# Designing a minibinder against crotonase

A single phenylalanine is the only aromatic residue at this site on crotonase from Hyphomicrobiales. It lies in a patch of β-strands, surrounded by polar and charged side chains.

Target sequence: MTAVLQPRDASPAEPVAQIAFEDLVIGQTAEIRHEVSEDGVKTFAALTGDTNPIHLSEAYAANTRFGGRIAHGLYTASLISAVLGTRLPGPGAVYLSQTIKFRAPVRIGDEVVAQVEITALDPGRQRATFFCTCSVGDKVVLDGEAQVMVPSRDEIDAELA

Starting minibinder, 80 residues: DNVQDLSVELPDGRRLYLRLTPWYDEEKGEAIITVRAYYLDDDGDKDYRYSKTLRFPSFNPSDEEIEERVEEFIEKIAKQ

Predicted complex (target, then binder):
């Protein structure tokens, strides 16, 4: 079989377009959907060293106020980084700060939607402010604010030249 | 600035606040309205509890279309 018979959308990777600061619009959103799996939670625990049994042992967690295992709060929060780094603003952006409030637990099997919304733009510093949420269904489980530095079109063009 | 704010009283007596932020996604050809619902806590700070992204396949959905979808969302919240 030749590559001509395969859809181009099935190819392994396409270039990710860089969004310049000048293209950002207040109110603009982007999101990623992520299913929380047992393997994901175990991987996060192994990677970070956060082996708190509230995340790993159903027997332990069943006797807590949560009644069962919960995902690490920072596992859920890390999905915001994925949105900022891969969707909006995407590659080239520099993640400067993040505030976080945890609103509800996230459990194995939940589908988390991480969403960011541009709420302010500072052209003098090339900084964008994002309101961030993670939700399960319509319920907000986490919210916060991020500051991101975004390259100008001139900076992007100079890098590609 | 096209942000809209509204509030409703729920059957349990609490006041639910909603903030609607519109945006047009040219890449997907969709009008997007992010609906964030919150209560006010005792200090007057926003306690975000619900969020829904409404997507419309048209450039300029009517006010009636938007209101219908928002009312649906409020009704779902009220049943919880």
């Amino acid at each position: 079989m030749t590559a001509v018979l395969q859809p181009r959308d099935a190819s392994p990777a396409e270039p990710v377009a860089q969004i310049a600061f000048e293209d950002l619009v207040i109110g603009q959103t982007a999101e990623i959907r992520h299913e929380v799996s047992e393997d994901g939670v175990k991987t996060f625990a192994a990677l970070t060293g956060d082996t708190n049994p509230i995340h790993l042992s159903e027997a332990y967690a069943a006797n807590t106020r949560f009644g069962g295992r919960i995902a690490h709060g920072l596992y859920t929060a890390s999905l915001i980084s994925a949105v900022l780094g891969t969707r909006l603003p995407g590659p080239g952006a520099v993640y400067l700060s993040q505030t976080i409030k945890f609103r509800a637990p996230v459990r194995i099997g939940d589908e988390v939607v991480a969403q960011v919304e541009i709420t302010a733009l500072d052209p003098g510093r090339q900084r964008a402010t994002f309101f961030c949420t993670c939700s399960v269904g319509d319920k907000v489980v986490l919210d916060g604010e991020a500051q991101v530095m975004v390259p100008s079109r001139d900076e992007i063009d100079a890098e590609l030249a | 600035d096209n942000v809209q704010d509204l509030s409703v009283e729920l059957p349990d007596g609490r006041r639910l606040y909603l903030r609607l932020t519109p945006w047009y996604d040219e890449e997907k050809g969709e009008a997007i309205i992010t609906v964030r619902a919150y209560y006010l806590d005792d200090d007057g700070d926003k306690d975000y509890r619900y969020s829904k992204t409404l997507r419309f396949p048209s450039f300029n959905p009517s006010d009636e279309e938007i209101e219908e979808r928002v009312e649906e969302f409020i009704e779902k919240i009220a049943k919880q």

All structures and binding effects described here come from computation, and none has been measured in a laboratory.

At the start, the binder's fourth strand forms backbone hydrogen bonds with target Asp138 and Val140. Binder Arg36, on the third strand, reaches target Gln115, Glu117 and that phenylalanine, Phe131. Binder Thr21 and Trp23, on the second strand, rest against target Gly27. Each mutant is built from, and compared with, the best design so far, called the incumbent.

## Arg49→Tyr, Tyr50→Phe, Ser51→Pro and Glu68→Arg

Does this mutant retain, exceed or fall short of the incumbent's predicted binding?

Result: It falls short, and has no reliable modelled position on the target. In the incumbent's fourth strand, Arg49 and Ser51 pair with the backbone of target Val140 and Asp138, and Tyr50 packs against Asp138. Helical Glu68 has no lasting contact. Proline lacks an amide hydrogen and could disrupt the pairing, though none of the four substitutions is isolated.

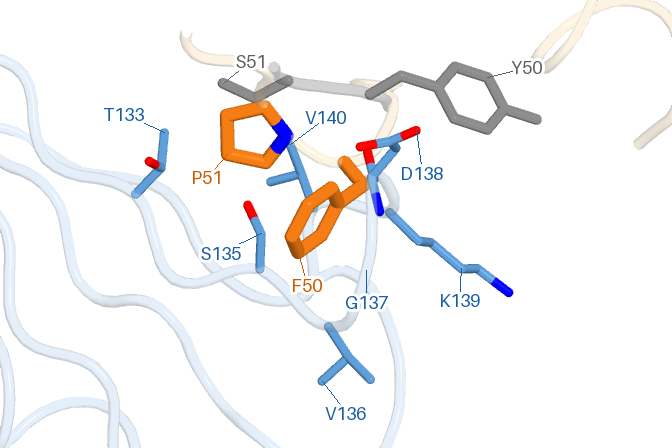
Ser51→Pro and Tyr50→Phe are overlaid on the earlier pose near target Asp138, Lys139 and Val140, with old side chains gray, new ones orange and target residues blue. These views use one predicted model apiece and draw its polar contacts as dashes; a bond that most other predictions lack is treated as absent in the text.

## Ile32→Val

Is this substitution a gain, a loss or neutral for predicted binding?

Result: A gain, and the mutant becomes the incumbent. Valine is one carbon smaller but keeps the β-branching that suits the binder's third strand. Both side chains only graze target Thr29, so the contacts do not explain the improvement.

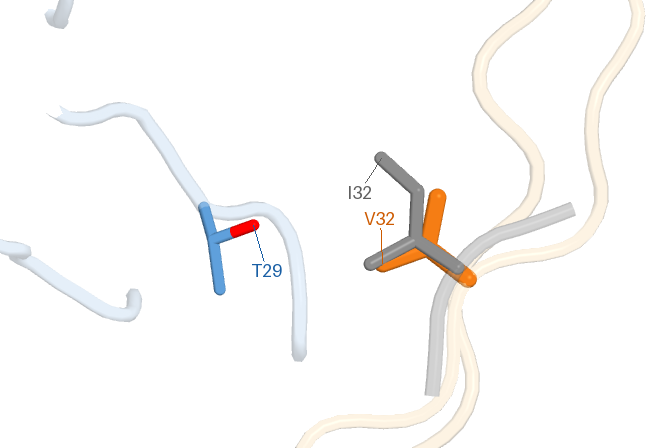
Ile32→Val is shown beside target Thr29.

## Arg36→Pro and Lys46→Asp

Is the binder predicted to bind better with this pair?

Result: No, far worse, with no dependable pose. In the incumbent, Arg36 hydrogen-bonds to target Gln115 and Thr133, forms a salt bridge with Glu117 and packs on Phe131. The backbone of binder Lys46, on the fourth strand, bonds to target Arg103. Proline cannot replace arginine's reach and may distort the strand, but the charge reversal at 46 could also contribute.

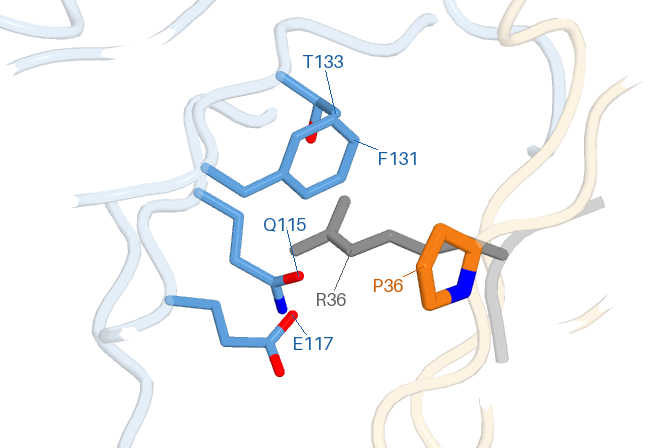
Arg36→Pro is shown with target Gln115, Glu117, Phe131 and Thr133.

## Arg36→Met, Asp47→Tyr, Tyr50→Asn and Phe73→Val

Would swapping the incumbent for this mutant improve predicted binding?

Result: No, it is a large setback, and the mutant's placement is uncertain. Methionine lacks the polar tip of Arg36, and tyrosine lacks the charge that pairs binder Asp47 with target Arg103. The binder also gives up two rings: Tyr50, now lying against target Lys139, and helical Phe73, against target Asp138. Any of these could matter.

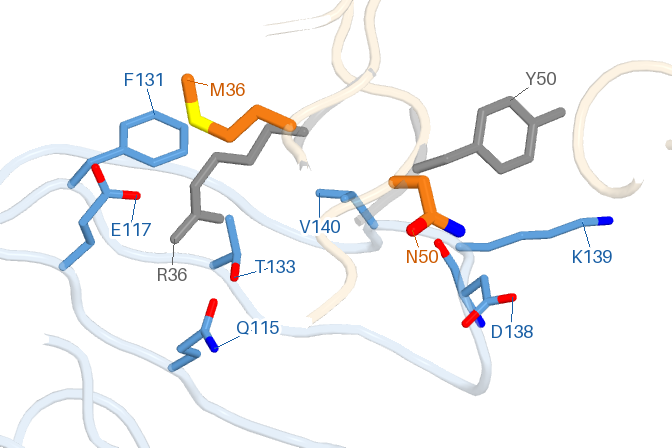
Arg36→Met and Tyr50→Asn are overlaid on the earlier pose near target Gln115, Glu117, Phe131 and Lys139.

## Arg36→Tyr

Is this substitution expected to improve, impair or maintain binding?

Result: It likely impairs binding. Tyrosine keeps the hydrogen bonds to target Gln115 and Thr133 and packs on Phe131 and Thr133, but cannot form arginine's salt bridge with Glu117.

The binder also shifts. Its Arg19 takes up target Glu117 and Phe131, and its Ser51 bonds to target Ser135, while its Thr21 leaves target Gly27 and its Trp23 leaves Gly27 and Gln28. The ring appears to fit locally at the expense of the second strand's packing.

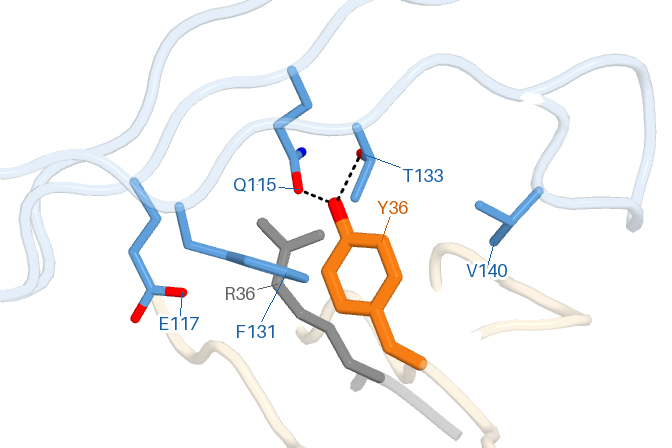
Arg36→Tyr is shown with target Gln115, Glu117, Phe131, Thr133 and Val140.

## Lys46→Trp

Does predicted binding go up, go down or stay flat?

Result: Sharply down, with no trustworthy pose. Binder Lys46 bonds to target Arg103 through its backbone, which tryptophan could in principle also do, so the contacts leave the loss unexplained. The lysine side chain may help shape this end of the fourth strand.

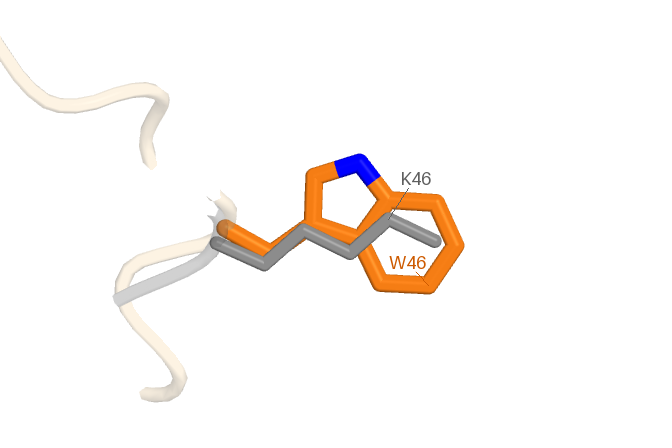
Lys46→Trp is shown with no target residue near enough to draw.

## Arg36→Tyr and Ser51→Ile

Does this mutant retain, exceed or fall short of the incumbent's predicted binding?

Result: It exceeds it, and both substitutions are carried forward. Binder Tyr36 hydrogen-bonds to target Gln115 and Glu117 and packs on Glu117, Phe131 and Thr133. Binder Ile51 keeps serine's backbone pairing with target Asp138 and adds packing on Thr133 and Val140.

Elsewhere, binder Arg19 gains a salt bridge with target Glu117, and binder Arg49 bonds to the backbone of target Arg103. Binder Lys52 loses its bridge to target Asp138.

Since Tyr36 alone is a predicted loss, Ile51 makes the difference in this pairing. Its branched, nonpolar side chain probably fills space that serine leaves open, steadying the strand beside the ring.

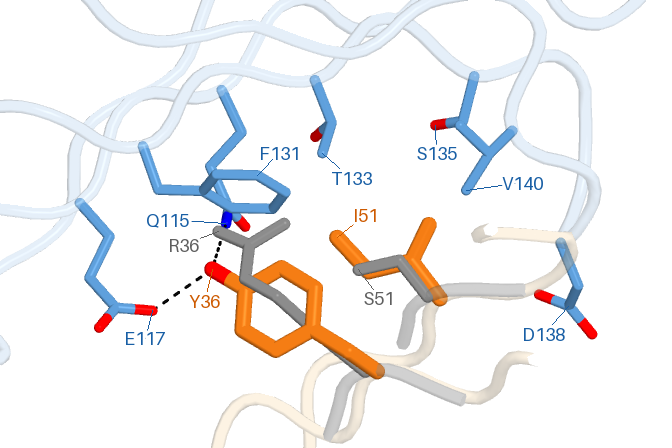
Arg36→Tyr and Ser51→Ile are shown with target Gln115, Glu117, Phe131, Thr133, Asp138 and Val140.

## Arg19→Ser and Tyr36→Trp

Is this pair a gain, a loss or neutral for predicted binding?

Result: A large loss, leaving no convincing pose. Serine is too short and uncharged to replace the bridge from the binder's second strand to target Glu117. Tryptophan is bulkier than Tyr36 and lacks the hydroxyl suited to target Gln115 and Glu117. The two effects cannot be separated here.

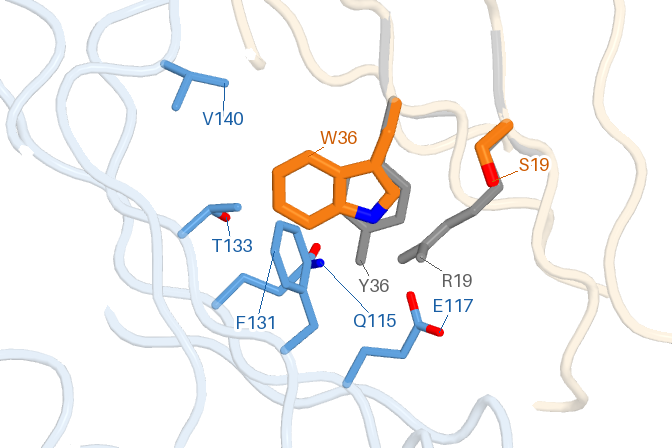
Tyr36→Trp and Arg19→Ser are overlaid on the earlier pose near target Gln115, Glu117, Phe131 and Thr133.

## Arg19→Tyr

Is the binder predicted to bind better with this substitution?

Result: No, far worse, and it finds no settled position. Here the change at binder position 19 stands alone. Like serine, tyrosine removes the positive charge facing target Glu117, suggesting that this acidic spot favors a long, basic neighbor.

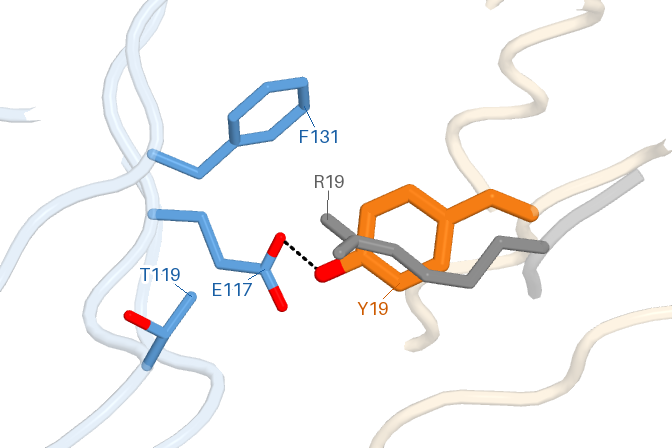
Arg19→Tyr is shown with target Glu117, Thr119 and Phe131.

## Ile33→Val

Would swapping the incumbent for this mutant improve predicted binding?

Result: No, it is a lateral change, and Ile33 stays. Neither side chain at this position in the binder's third strand holds a contact with the target, which fits the lack of effect.

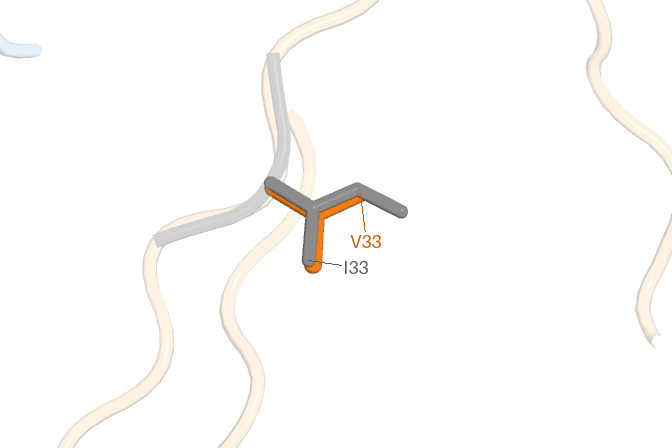
Ile33→Val is shown with no target residue within drawing range.

## Thr21→Val and Asp47→Glu

Is this pair expected to improve, impair or maintain binding?

Result: It likely impairs binding severely, with no reliable pose. Binder Thr21 packs on target Gly27 and Glu117, and valine copies its shape without the hydroxyl. Binder Asp47 bridges to target Arg103, and glutamate carries that charge one carbon farther out. Both changes look conservative, but either the hydroxyl or the exact reach of the acid may matter.

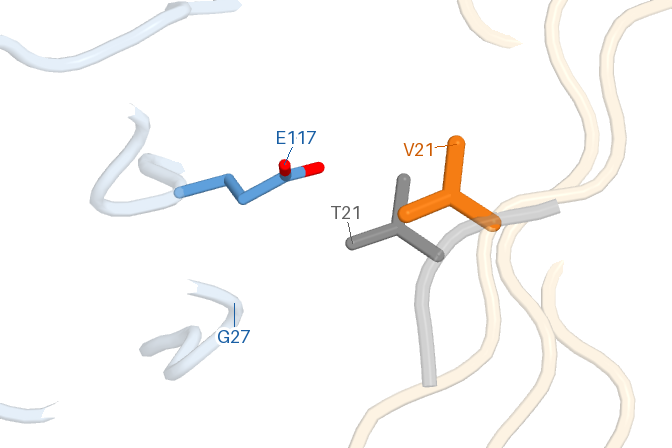
Thr21→Val is overlaid on the earlier pose beside target Gly27 and Glu117.

## Lys76→Met

Does predicted binding go up, go down or stay flat?

Result: Flat, so Lys76 stays. This residue in the binder's helix trades a salt bridge with target Asp138 for packing against it. Binder Lys52 picks up a bridge to Asp138, and binder Gln80 bonds to target Lys139, which may offset the loss.

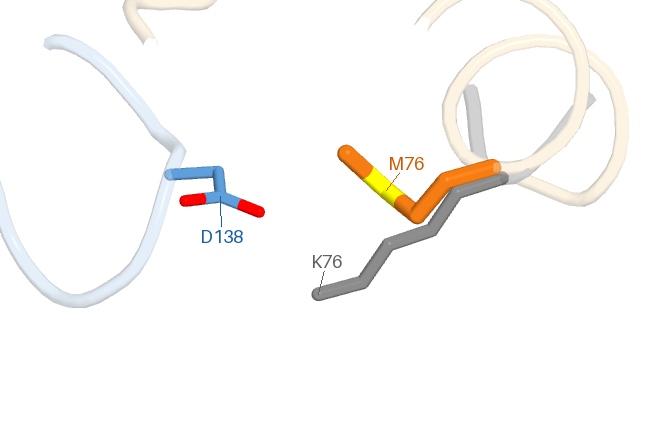
Lys76→Met is shown beside target Asp138.

## Thr21→Tyr and Trp23→Asp

Does this mutant retain, exceed or fall short of the incumbent's predicted binding?

Result: It falls far short, without a dependable pose. Binder Trp23 lies across target Val25, Gly27 and Gln28, where glycine's lack of a side chain leaves room for a flat ring. Aspartate offers little such packing, and tyrosine may crowd the space Thr21 occupies by target Gly27 and Glu117. Neither substitution is tested alone.

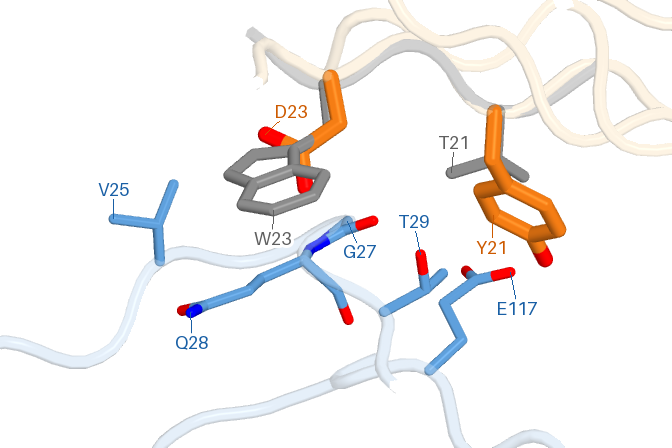
Trp23→Asp and Thr21→Tyr are shown overlaid on the earlier pose near target Val25, Gly27, Gln28 and Glu117.

## Pro22→Phe

Is this substitution a gain, a loss or neutral for predicted binding?

Result: A gain, and Phe22 joins the incumbent. Both residues merely brush target Gly27, and binder Arg19 even loses its bridge to target Glu117, so that bridge is not needed in every model. The contacts do not account for the gain. Removing a proline may let the binder's second strand form more regularly.

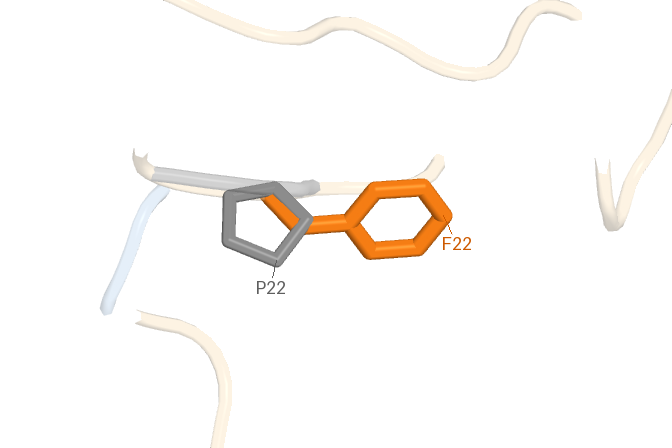
Pro22→Phe is shown with no target residue close enough to appear.

## Phe59→Leu

Is the binder predicted to bind better with this substitution?

Result: No, about the same, and Phe59 stays. This binder loop position makes no consistent target contact with either hydrophobic side chain.

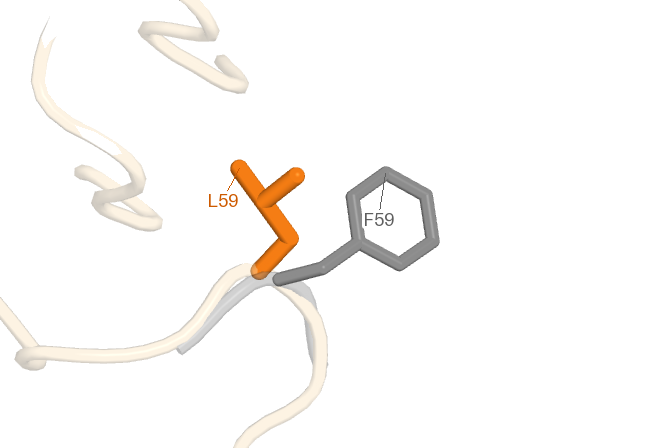
Phe59→Leu is shown with no target residue near enough to include.

## Thr21→Ser, Asp25→Asn, Ala31→Leu and Asp45→Glu

Would swapping the incumbent for this mutant improve predicted binding?

Result: Yes, it is an improvement, and all four substitutions are kept. Binder Thr21 both hydrogen-bonds to and packs on target Glu117 in the incumbent, and serine keeps just the hydrogen bond. Binder positions 25, 31 and 45, on the second, third and fourth strands, hold no target contact before or after. Binder Arg19 regains its bridge to target Glu117, while binder Trp23 leaves target Val25. No single substitution can be credited.

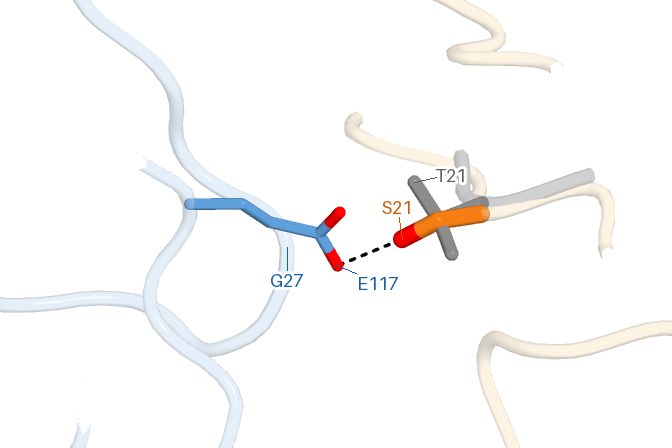
Thr21→Ser is shown with target Gly27 and Glu117.

## The final design

The last mutant is the best overall, with a confidently modelled interface and far better predicted binding than the start. It carries Thr21→Ser, Pro22→Phe, Asp25→Asn, Ala31→Leu, Ile32→Val, Arg36→Tyr, Asp45→Glu and Ser51→Ile.

Final sequence: DNVQDLSVELPDGRRLYLRLSFWYNEEKGELVITVYAYYLDDDGEKDYRYIKTLRFPSFNPSDEEIEERVEEFIEKIAKQ

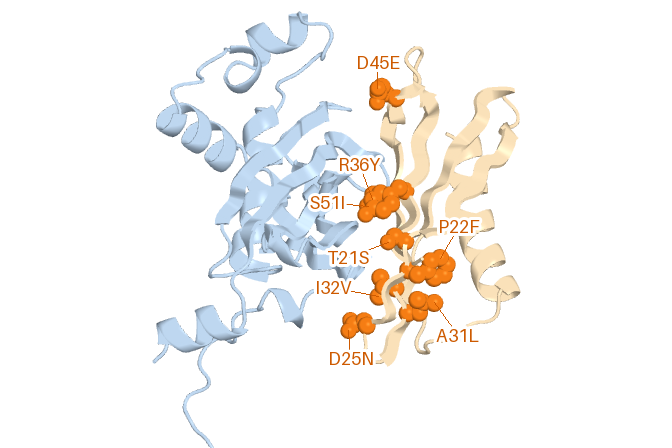
The whole final complex shows the target in pale blue, the binder in pale orange and side chains that differ from the start as orange spheres.

## What this target wants from a binder

The predictions favor a strand that pairs with the backbone of target Asp138 and Val140 through binder positions 51 and 49. They favor nonpolar Ile51 over target Thr133 and Val140, together with Tyr36 reaching target Gln115, Glu117 and Phe131. That tyrosine helps only in the company of Ile51.

Near target Glu117, the models prefer arginine at binder position 19 and a small hydroxyl-bearing residue at 21. The best design also keeps Trp23 over target Gly27 and Gln28, and Lys46 and Asp47 by target Arg103. Its Tyr48, Tyr50 and Phe73 pack on target Phe131, Lys139 and Asp138 respectively, while its Arg55 bridges to target Glu31. Binder Val32 and Phe22 are favored despite minimal contact, whereas positions 33, 59 and 76 tolerate the changes tried.

The clearest things to avoid are tyrosine at binder position 19 and tryptophan at 46, each a large predicted loss alone. Prolines in the contacting strands and removal of Trp23 also look unfavorable, though those losses arise in mutants with several substitutions.